# Designing a minibinder against an M48 peptidase

A tryptophan sat at one edge of this site, in a loop rich in basic residues, with helices bearing methionines and charged side chains nearby. The target was an M48 family peptidase from Chloroflexota, and its partner an 86-residue minibinder.

Target sequence: MDRTVLRSLVDCWAERLGATVRQVRVQRMRRKWASLSSKGTLTLAQDLLTLPQDLVEYAICHELLHQRFPDHSRGFQAMLSAWLPDWQARERRLMARMVS

Starting binder: RRRRRRRLYRDYFWLLYAARRYINEAGASPEARREYERVREEFMRRMEEMADEDEEEDDDEDEDEEDDELTRLAFRLLRIALRALQ

A model of the two together, with the target as the first chain:
Amino acid sequence: MDRTVLRSLVDCWAERLGATVRQVRVQRMRRKWASLSSKGTLTLAQDLLTLPQDLVEYAICHELLHQRFPDHSRGFQAMLSAWLPDWQARERRLMARMVS
Amino acid sequence: RRRRRRRLYRDYFWLLYAARRYINEAGASPEARREYERVREEFMRRMEEMADEDEEEDDDEDEDEEDDELTRLAFRLLRIALRALQ
Repeated sequence: MDRTVLRSLVDCWAERLGATVRQVRVQRMRRKWASLSSKGTLTLAQDLLTLPQDLVEYAICHELLHQRFPDHSRGFQAMLSAWLPDWQARERRLMARMVS
Repeated sequence: RRRRRRRLYRDYFWLLYAARRYINEAGASPEARREYERVREEFMRRMEEMADEDEEEDDDEDEDEEDDELTRLAFRLLRIALRALQ
């Protein structure tokens, strides 16, 4: 995925979710696809950017939503379903790729 | 100790949470559920051992092998759960 497209996706989702992202970094990560620091740095796994865009969008949405919902509560899941009604299918595809 | 355990849990939380949901959604056979629980128990045991070891020897190179073992177990959990959904 092109870095320009990635930045646009992150900015779009941050606006939609009311989240703050100060910096986007791409690093090699073994155990997760994304993380968001308390300082607003969104770190994305290098391997994530080789996947279809709908999976990349889910990973971004998931991490940004944690800024407002620290756990996987009903509020978190309700908001995720409102923005991405098929998020469960996206998650399964993403997790299958992690262990493939 | 508390800090290390919390950090290890955070590193695996998304994966473990997803695997738990998948095995529960699948209506998995008793055999698949038993295998899942065996691996989950081993994962938790290893995670607790790593948390205790880090308090005593923070710079030990063996920590990398323990991280690889935890990752292997976590990925095995996820594979069992995903297979159950198919």

The structures and binding effects here, however plausible, were all computed and never measured. Each step changed the parent sequence, meaning the best binder so far, and only improvements were carried forward.

## Step 1: F13Y, Y22R, F75H

In binder helix 1, F13 lay against target H72, while Y22 hydrogen-bonded to target E91 and touched R92 and M95. In helix 3, F75 covered target M98 and V99. Carrying these changes, the binder was predicted to attach far less firmly. No reliable pose emerged, and no single change could be blamed.

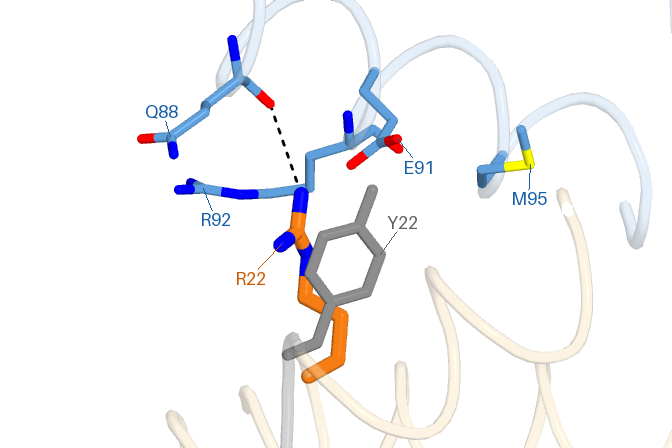
Y22R near target E91, R92 and M95, with the old side chain gray, the new one orange and target residues blue. These views use one predicted model apiece and draw its polar contacts as dashes; the description keeps to bonds found in a majority of the models.

## Step 2: A18W, F75Y, L85M

Binder A18, in helix 1, met target M95; in helix 3, F75 met target M98 and V99, and L85 target R92. With these changes, the modelled complex seemed much more loosely bound. Its geometry was uncertain. Tryptophan may have overfilled the alanine's space, though it was not tested alone.

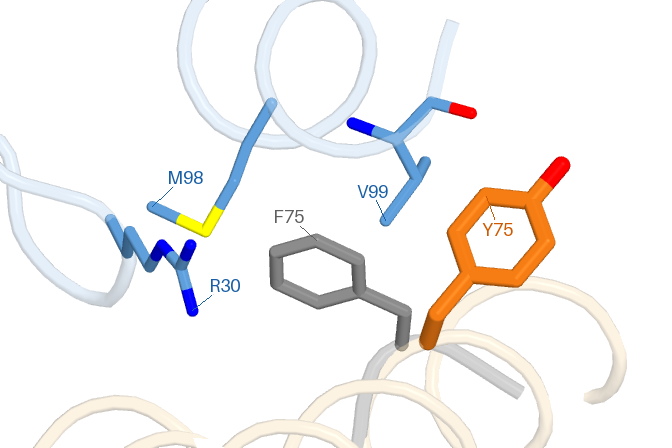
F75Y overlaid on the parent's pose, near target R30, M98 and V99.

## Step 3: F75L

This change removed the binder's ring over target M98 and V99. After F75L, predicted binding was far looser, with no dependable placement. Leucine is also hydrophobic, so the ring's size or flatness probably mattered.

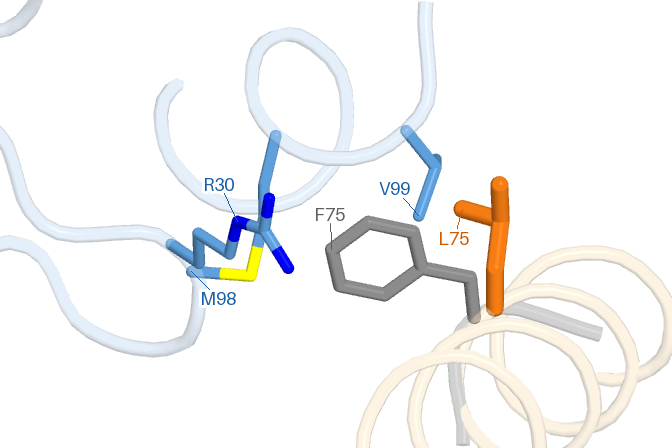
F75L overlaid on the parent's pose, near target R30, M98 and V99.

## Step 4: Y22E, L78S, L85F

Binder Y22 had bonded to target E91; in helix 3, L78 rested on target M95 and V99, and L85 on target R92. The prediction: a much worse binder, without a settled pose. An acid beside E91, or a small polar serine over hydrophobic surface, could have been responsible.

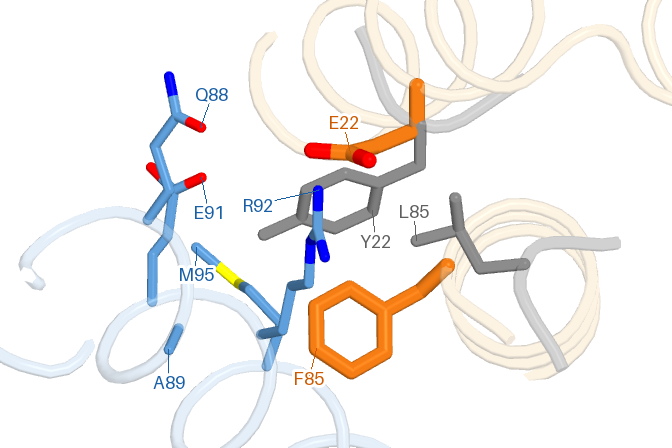
Y22E and L85F overlaid on the parent's pose, near target E91, R92 and M95.

## Step 5: Y12Q, T71Q, R79F

Binder Y12 (helix 1) and T71 (helix 3) both hydrogen-bonded to target R31, while R79 (helix 3) leaned on target V99. What these changes did, basically, was reduce predicted binding. The pose shifted: Q12 found no lasting partner, Q71 lay against R31, and F79 only grazed V99. Losing both hydrogen bonds may have contributed.

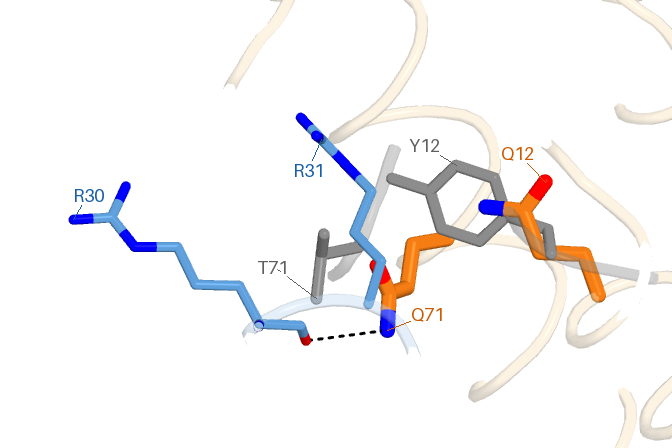
T71Q and Y12Q near target R30 and R31.

## Step 6: L15M

Binder L15, in helix 1, sat against target M98. L15M rendered the binder, by prediction, far less potent at binding than the parent sequence. No trustworthy pose remained, and the contacts did not explain so large a response to so mild a change.

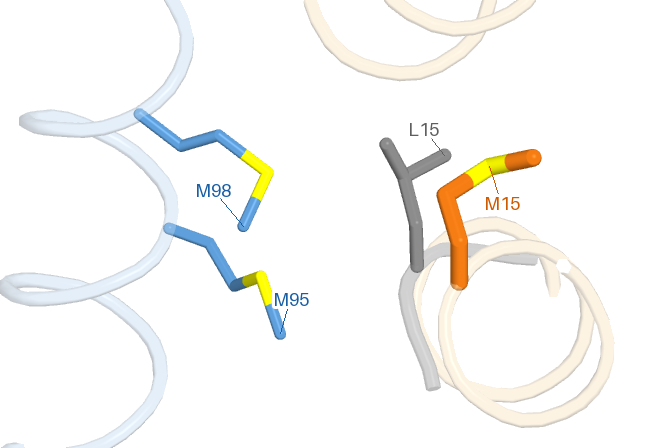
L15M overlaid on the parent's pose, near target M95 and M98.

## Step 7: E25Q

Binder E25, in helix 1, formed a salt bridge with target R92. Carrying E25Q, the binder was expected to attach much less firmly, and it could not be placed reliably. Glutamine keeps the shape but drops the charge, so this parent sequence may have depended on that charge.

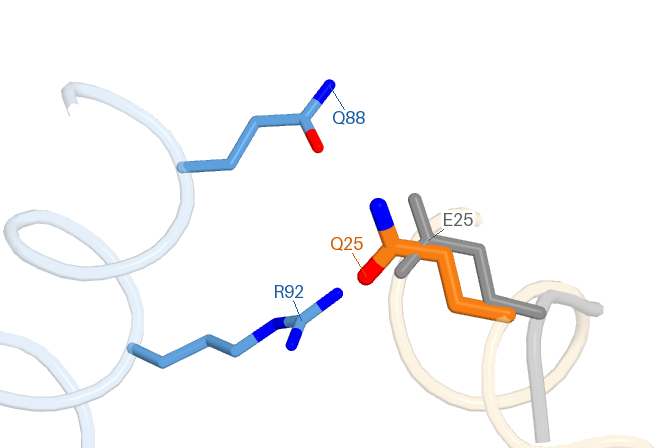
E25Q overlaid on the parent's pose, near target Q88 and R92.

## Step 8: F13Y, L15N, R21Y

Along binder helix 1, F13 touched target H72 and L15 target M98, while R21 lay on target W87 and paired with E91. With these changes, the computed complex seemed far more loosely bound. The pose was doubtful, and removing the salt bridge was one of several possible causes.

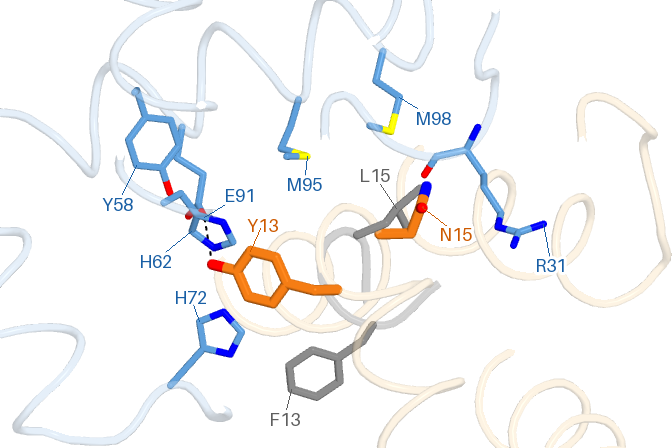
F13Y and L15N with target R31, H62, H72 and M98.

## Step 9: Y17E

Binder Y17, in helix 1, lay against target H72 and hydrogen-bonded to Q77. After Y17E, the binder was predicted to bind much more loosely, in no clear orientation. A charged glutamate probably could not replace the ring against the histidine.

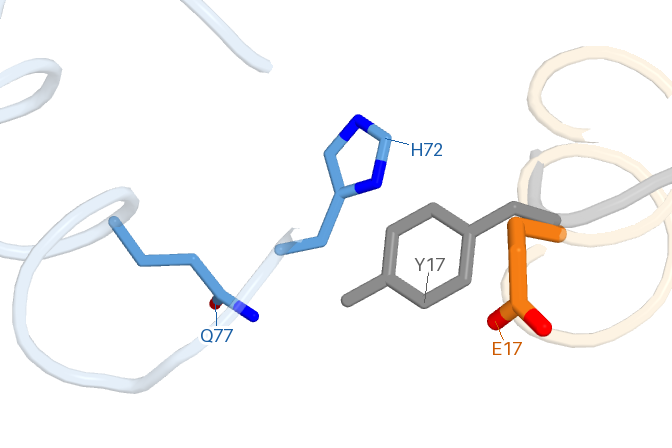
Y17E overlaid on the parent's pose, near target H72 and Q77.

## Step 10: Y12L, D68L, L85Y

Binder Y12 had bonded to target R31, loop residue D68 had brushed target R30, and L85 had met target R92. The computed result: a far worse binder, with no credible pose. Removing polar groups beside a basic loop may have hurt, as may the bulkier residue at 85.

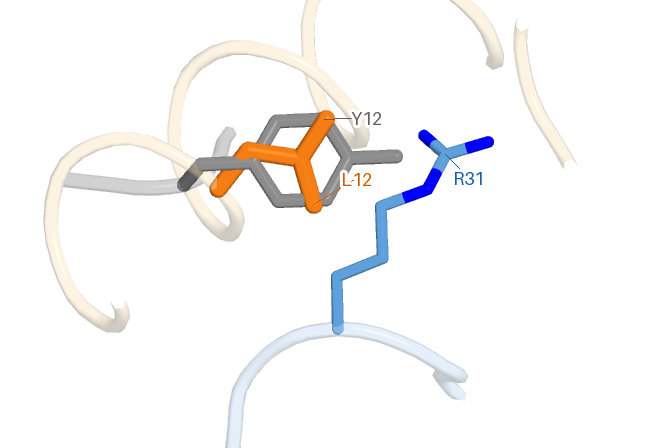
Y12L overlaid on the parent's pose, near target R31.

## Step 11: Y12H, F13N, R79Q

Binder Y12, F13 and R79 contacted target R31, H72 and V99, respectively. What this trio did was sharply reduce predicted binding. With the pose unresolved, the contacts offered no explanation.

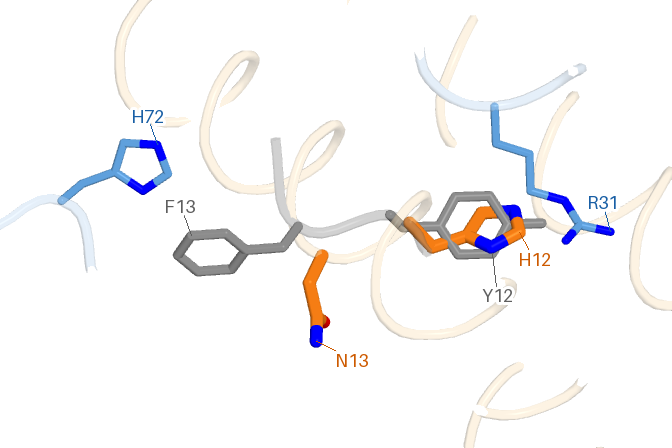
Y12H and F13N overlaid on the parent's pose, near target R31 and H72.

## Step 12: D11E, W14H, T71W

In binder helix 1, D11 formed salt bridges with target R31 and K32. W14 nestled among target W33, Y58, A59, H62, L94 and M95 and hydrogen-bonded to E91, while binder T71 bonded to target R31. These changes left the modelled binder much less potent at binding than the parent sequence. No firm pose emerged. Histidine may have underfilled the tryptophan's pocket, though its effect was not isolated.

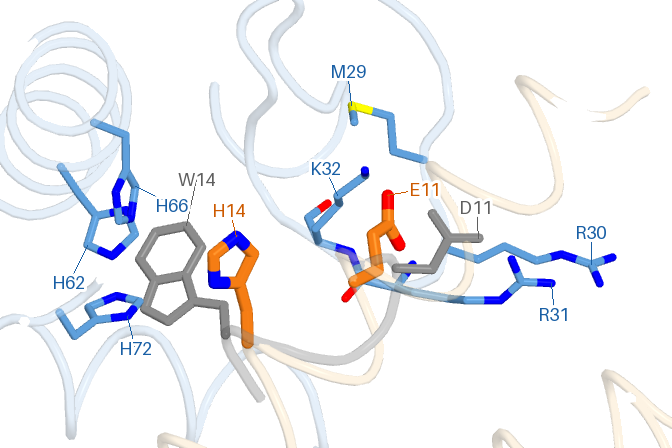
W14H and D11E overlaid on the parent's pose, near target R31, K32 and H62.

## Step 13: F13T

The ring of binder F13 had rested on target H72. Carrying F13T, the binder was predicted to attach more firmly, and it became the parent sequence.

T13 scarcely reached H72, while binder Y17 now hydrogen-bonded to that histidine's backbone. Perhaps a smaller neighbour let helix 1 settle better. The contacts explained the gain only partly, since the binder's hydrogen bonds from Y12 and T71 and its E25 salt bridge had lapsed.

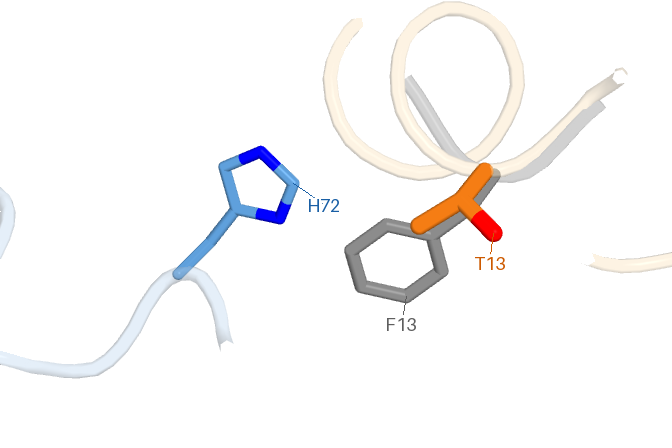
F13T near target H72.

## Step 14: A18K, Y22Q, D64S

Binder A18 and Y22 both touched target M95, with Y22 also engaging E91 and R92; D64, in the binder's loop, had no stable partner. With these changes, the predicted complex seemed far more loosely bound, and its arrangement was uncertain. As in step 2, a large residue at 18 may have crowded M95, although losing the tyrosine was another candidate.

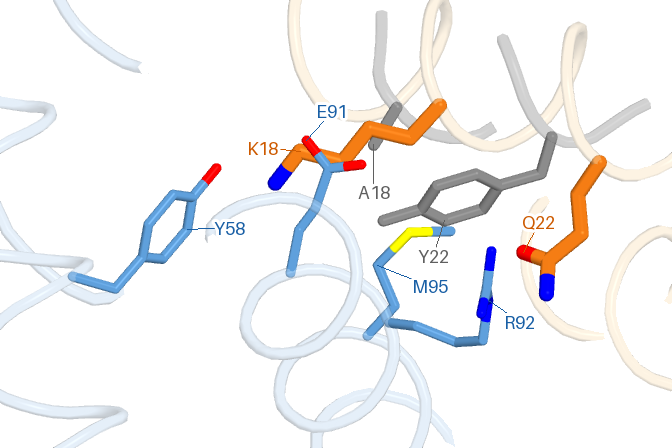
A18K and Y22Q with target Y58, E91, R92 and M95.

## Step 15: Y12R, Y17L, T71W

Binder Y12 lay on target R31, which T71 just brushed, and Y17 engaged target H72 and Q77. After these changes, computed binding was much looser, with no convincing pose. An arginine facing R31 could have been repelled, and position 17 had again lost its ring.

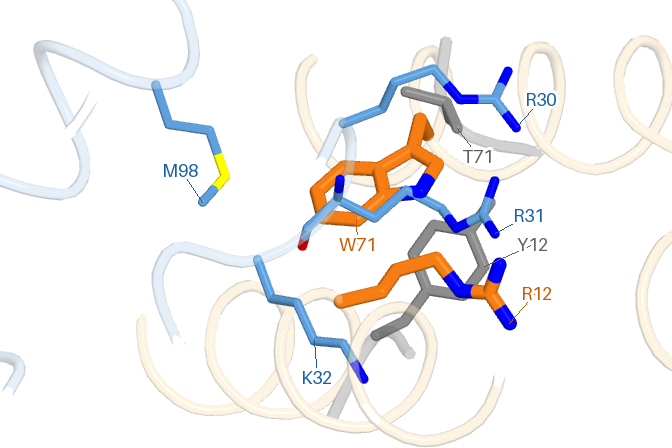
T71W and Y12R overlaid on the parent's pose, near target R30, R31 and K32.

## Step 16: F75L

Binder F75 still covered target M98 and V99 in the parent sequence carrying T13. The prediction for F75L: a far worse binder. It adopted a different pose, with L75 against target A78, S81 and A82. As in step 3, the ring apparently helped hold helix 3 in place.

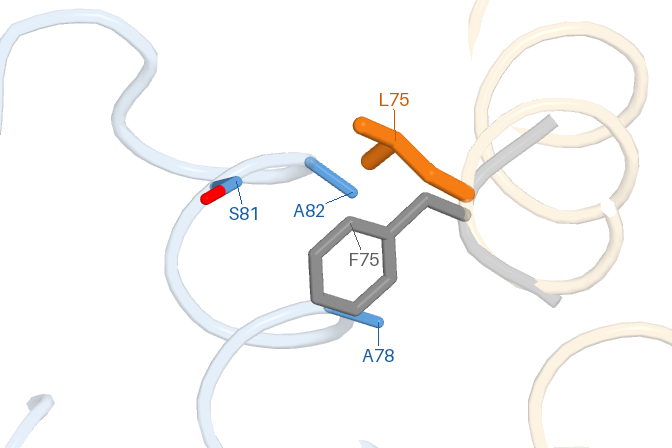
F75L near target A78, S81 and A82, with the old binder overlaid on the new pose.

## Step 17: L15K, Y17F, F75Y

Binder L15 had touched target M98, Y17 had hydrogen-bonded to target H72 and Q77, and F75 had covered target M98 and V99. What these changes did together was boost predicted binding, and all three were kept.

K15 hydrogen-bonded to the backbone of target R30 and R31 and lay along W33. F17 rested on target H72 and Q77 without a hydroxyl. Y75 hydrogen-bonded to target W33 and touched both it and V99. Elsewhere, binder W14 switched its hydrogen bond from target E91 to Y58, E25 regained its bridge to target R92, and T71 met target R30, which lost its salt bridge to binder D68.

The gain plausibly came from gripping the W33 loop, since lysine can reach backbone carbonyls and tyrosine adds a polar tip to a ring. No change earned the credit alone, and F75Y had also been part of the poorly faring combination in step 2.

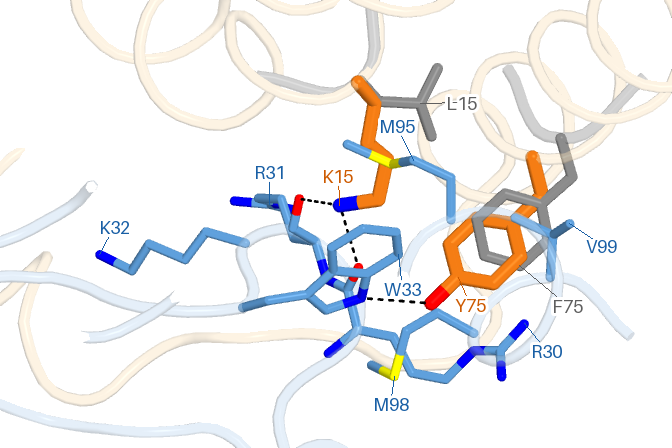
F75Y and L15K near target R30, R31, W33, M98 and V99.

## What this target wants from a binder

The best design came from step 17 and carried F13T, L15K, Y17F and F75Y. It was predicted to bind far better than the start, with a confidently modelled interface.

Final binder: RRRRRRRLYRDYTWKLFAARRYINEAGASPEARREYERVREEFMRRMEEMADEDEEEDDDEDEDEEDDELTRLAYRLLRIALRALQ

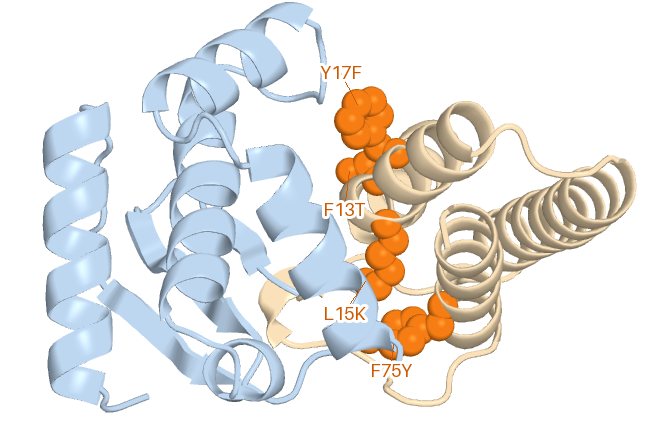
The whole final complex, with the target pale blue, the binder pale orange and side chains that differ from the start as orange spheres.

On binder helix 1, the predictions favored a tryptophan at 14 in the pocket beside target W33, an aromatic ring at 17 against target H72, and threonine over phenylalanine at 13. A small A18 and aromatic Y22 covered target M95, while binder D11, R21 and E25 met opposite charges on target R31 and K32, E91, and R92, respectively. Several of these positions were changed only in groups, so their roles remained inferences.

On helix 3, the favored design set leucines at 78, 82 and 85 along the target helix from R92 to V99. Tyrosine at 75, together with lysine at 15, reached the target's W33 loop, which the binder's acidic D64, E66 and D68 also contacted.

The predictions argued against leucine at 75, glutamate at 17, methionine at 15 and glutamine at 25, each tested alone. Less directly, they disfavored bulk at 18, a smaller ring at 14 and losing the tyrosines at 12 and 22.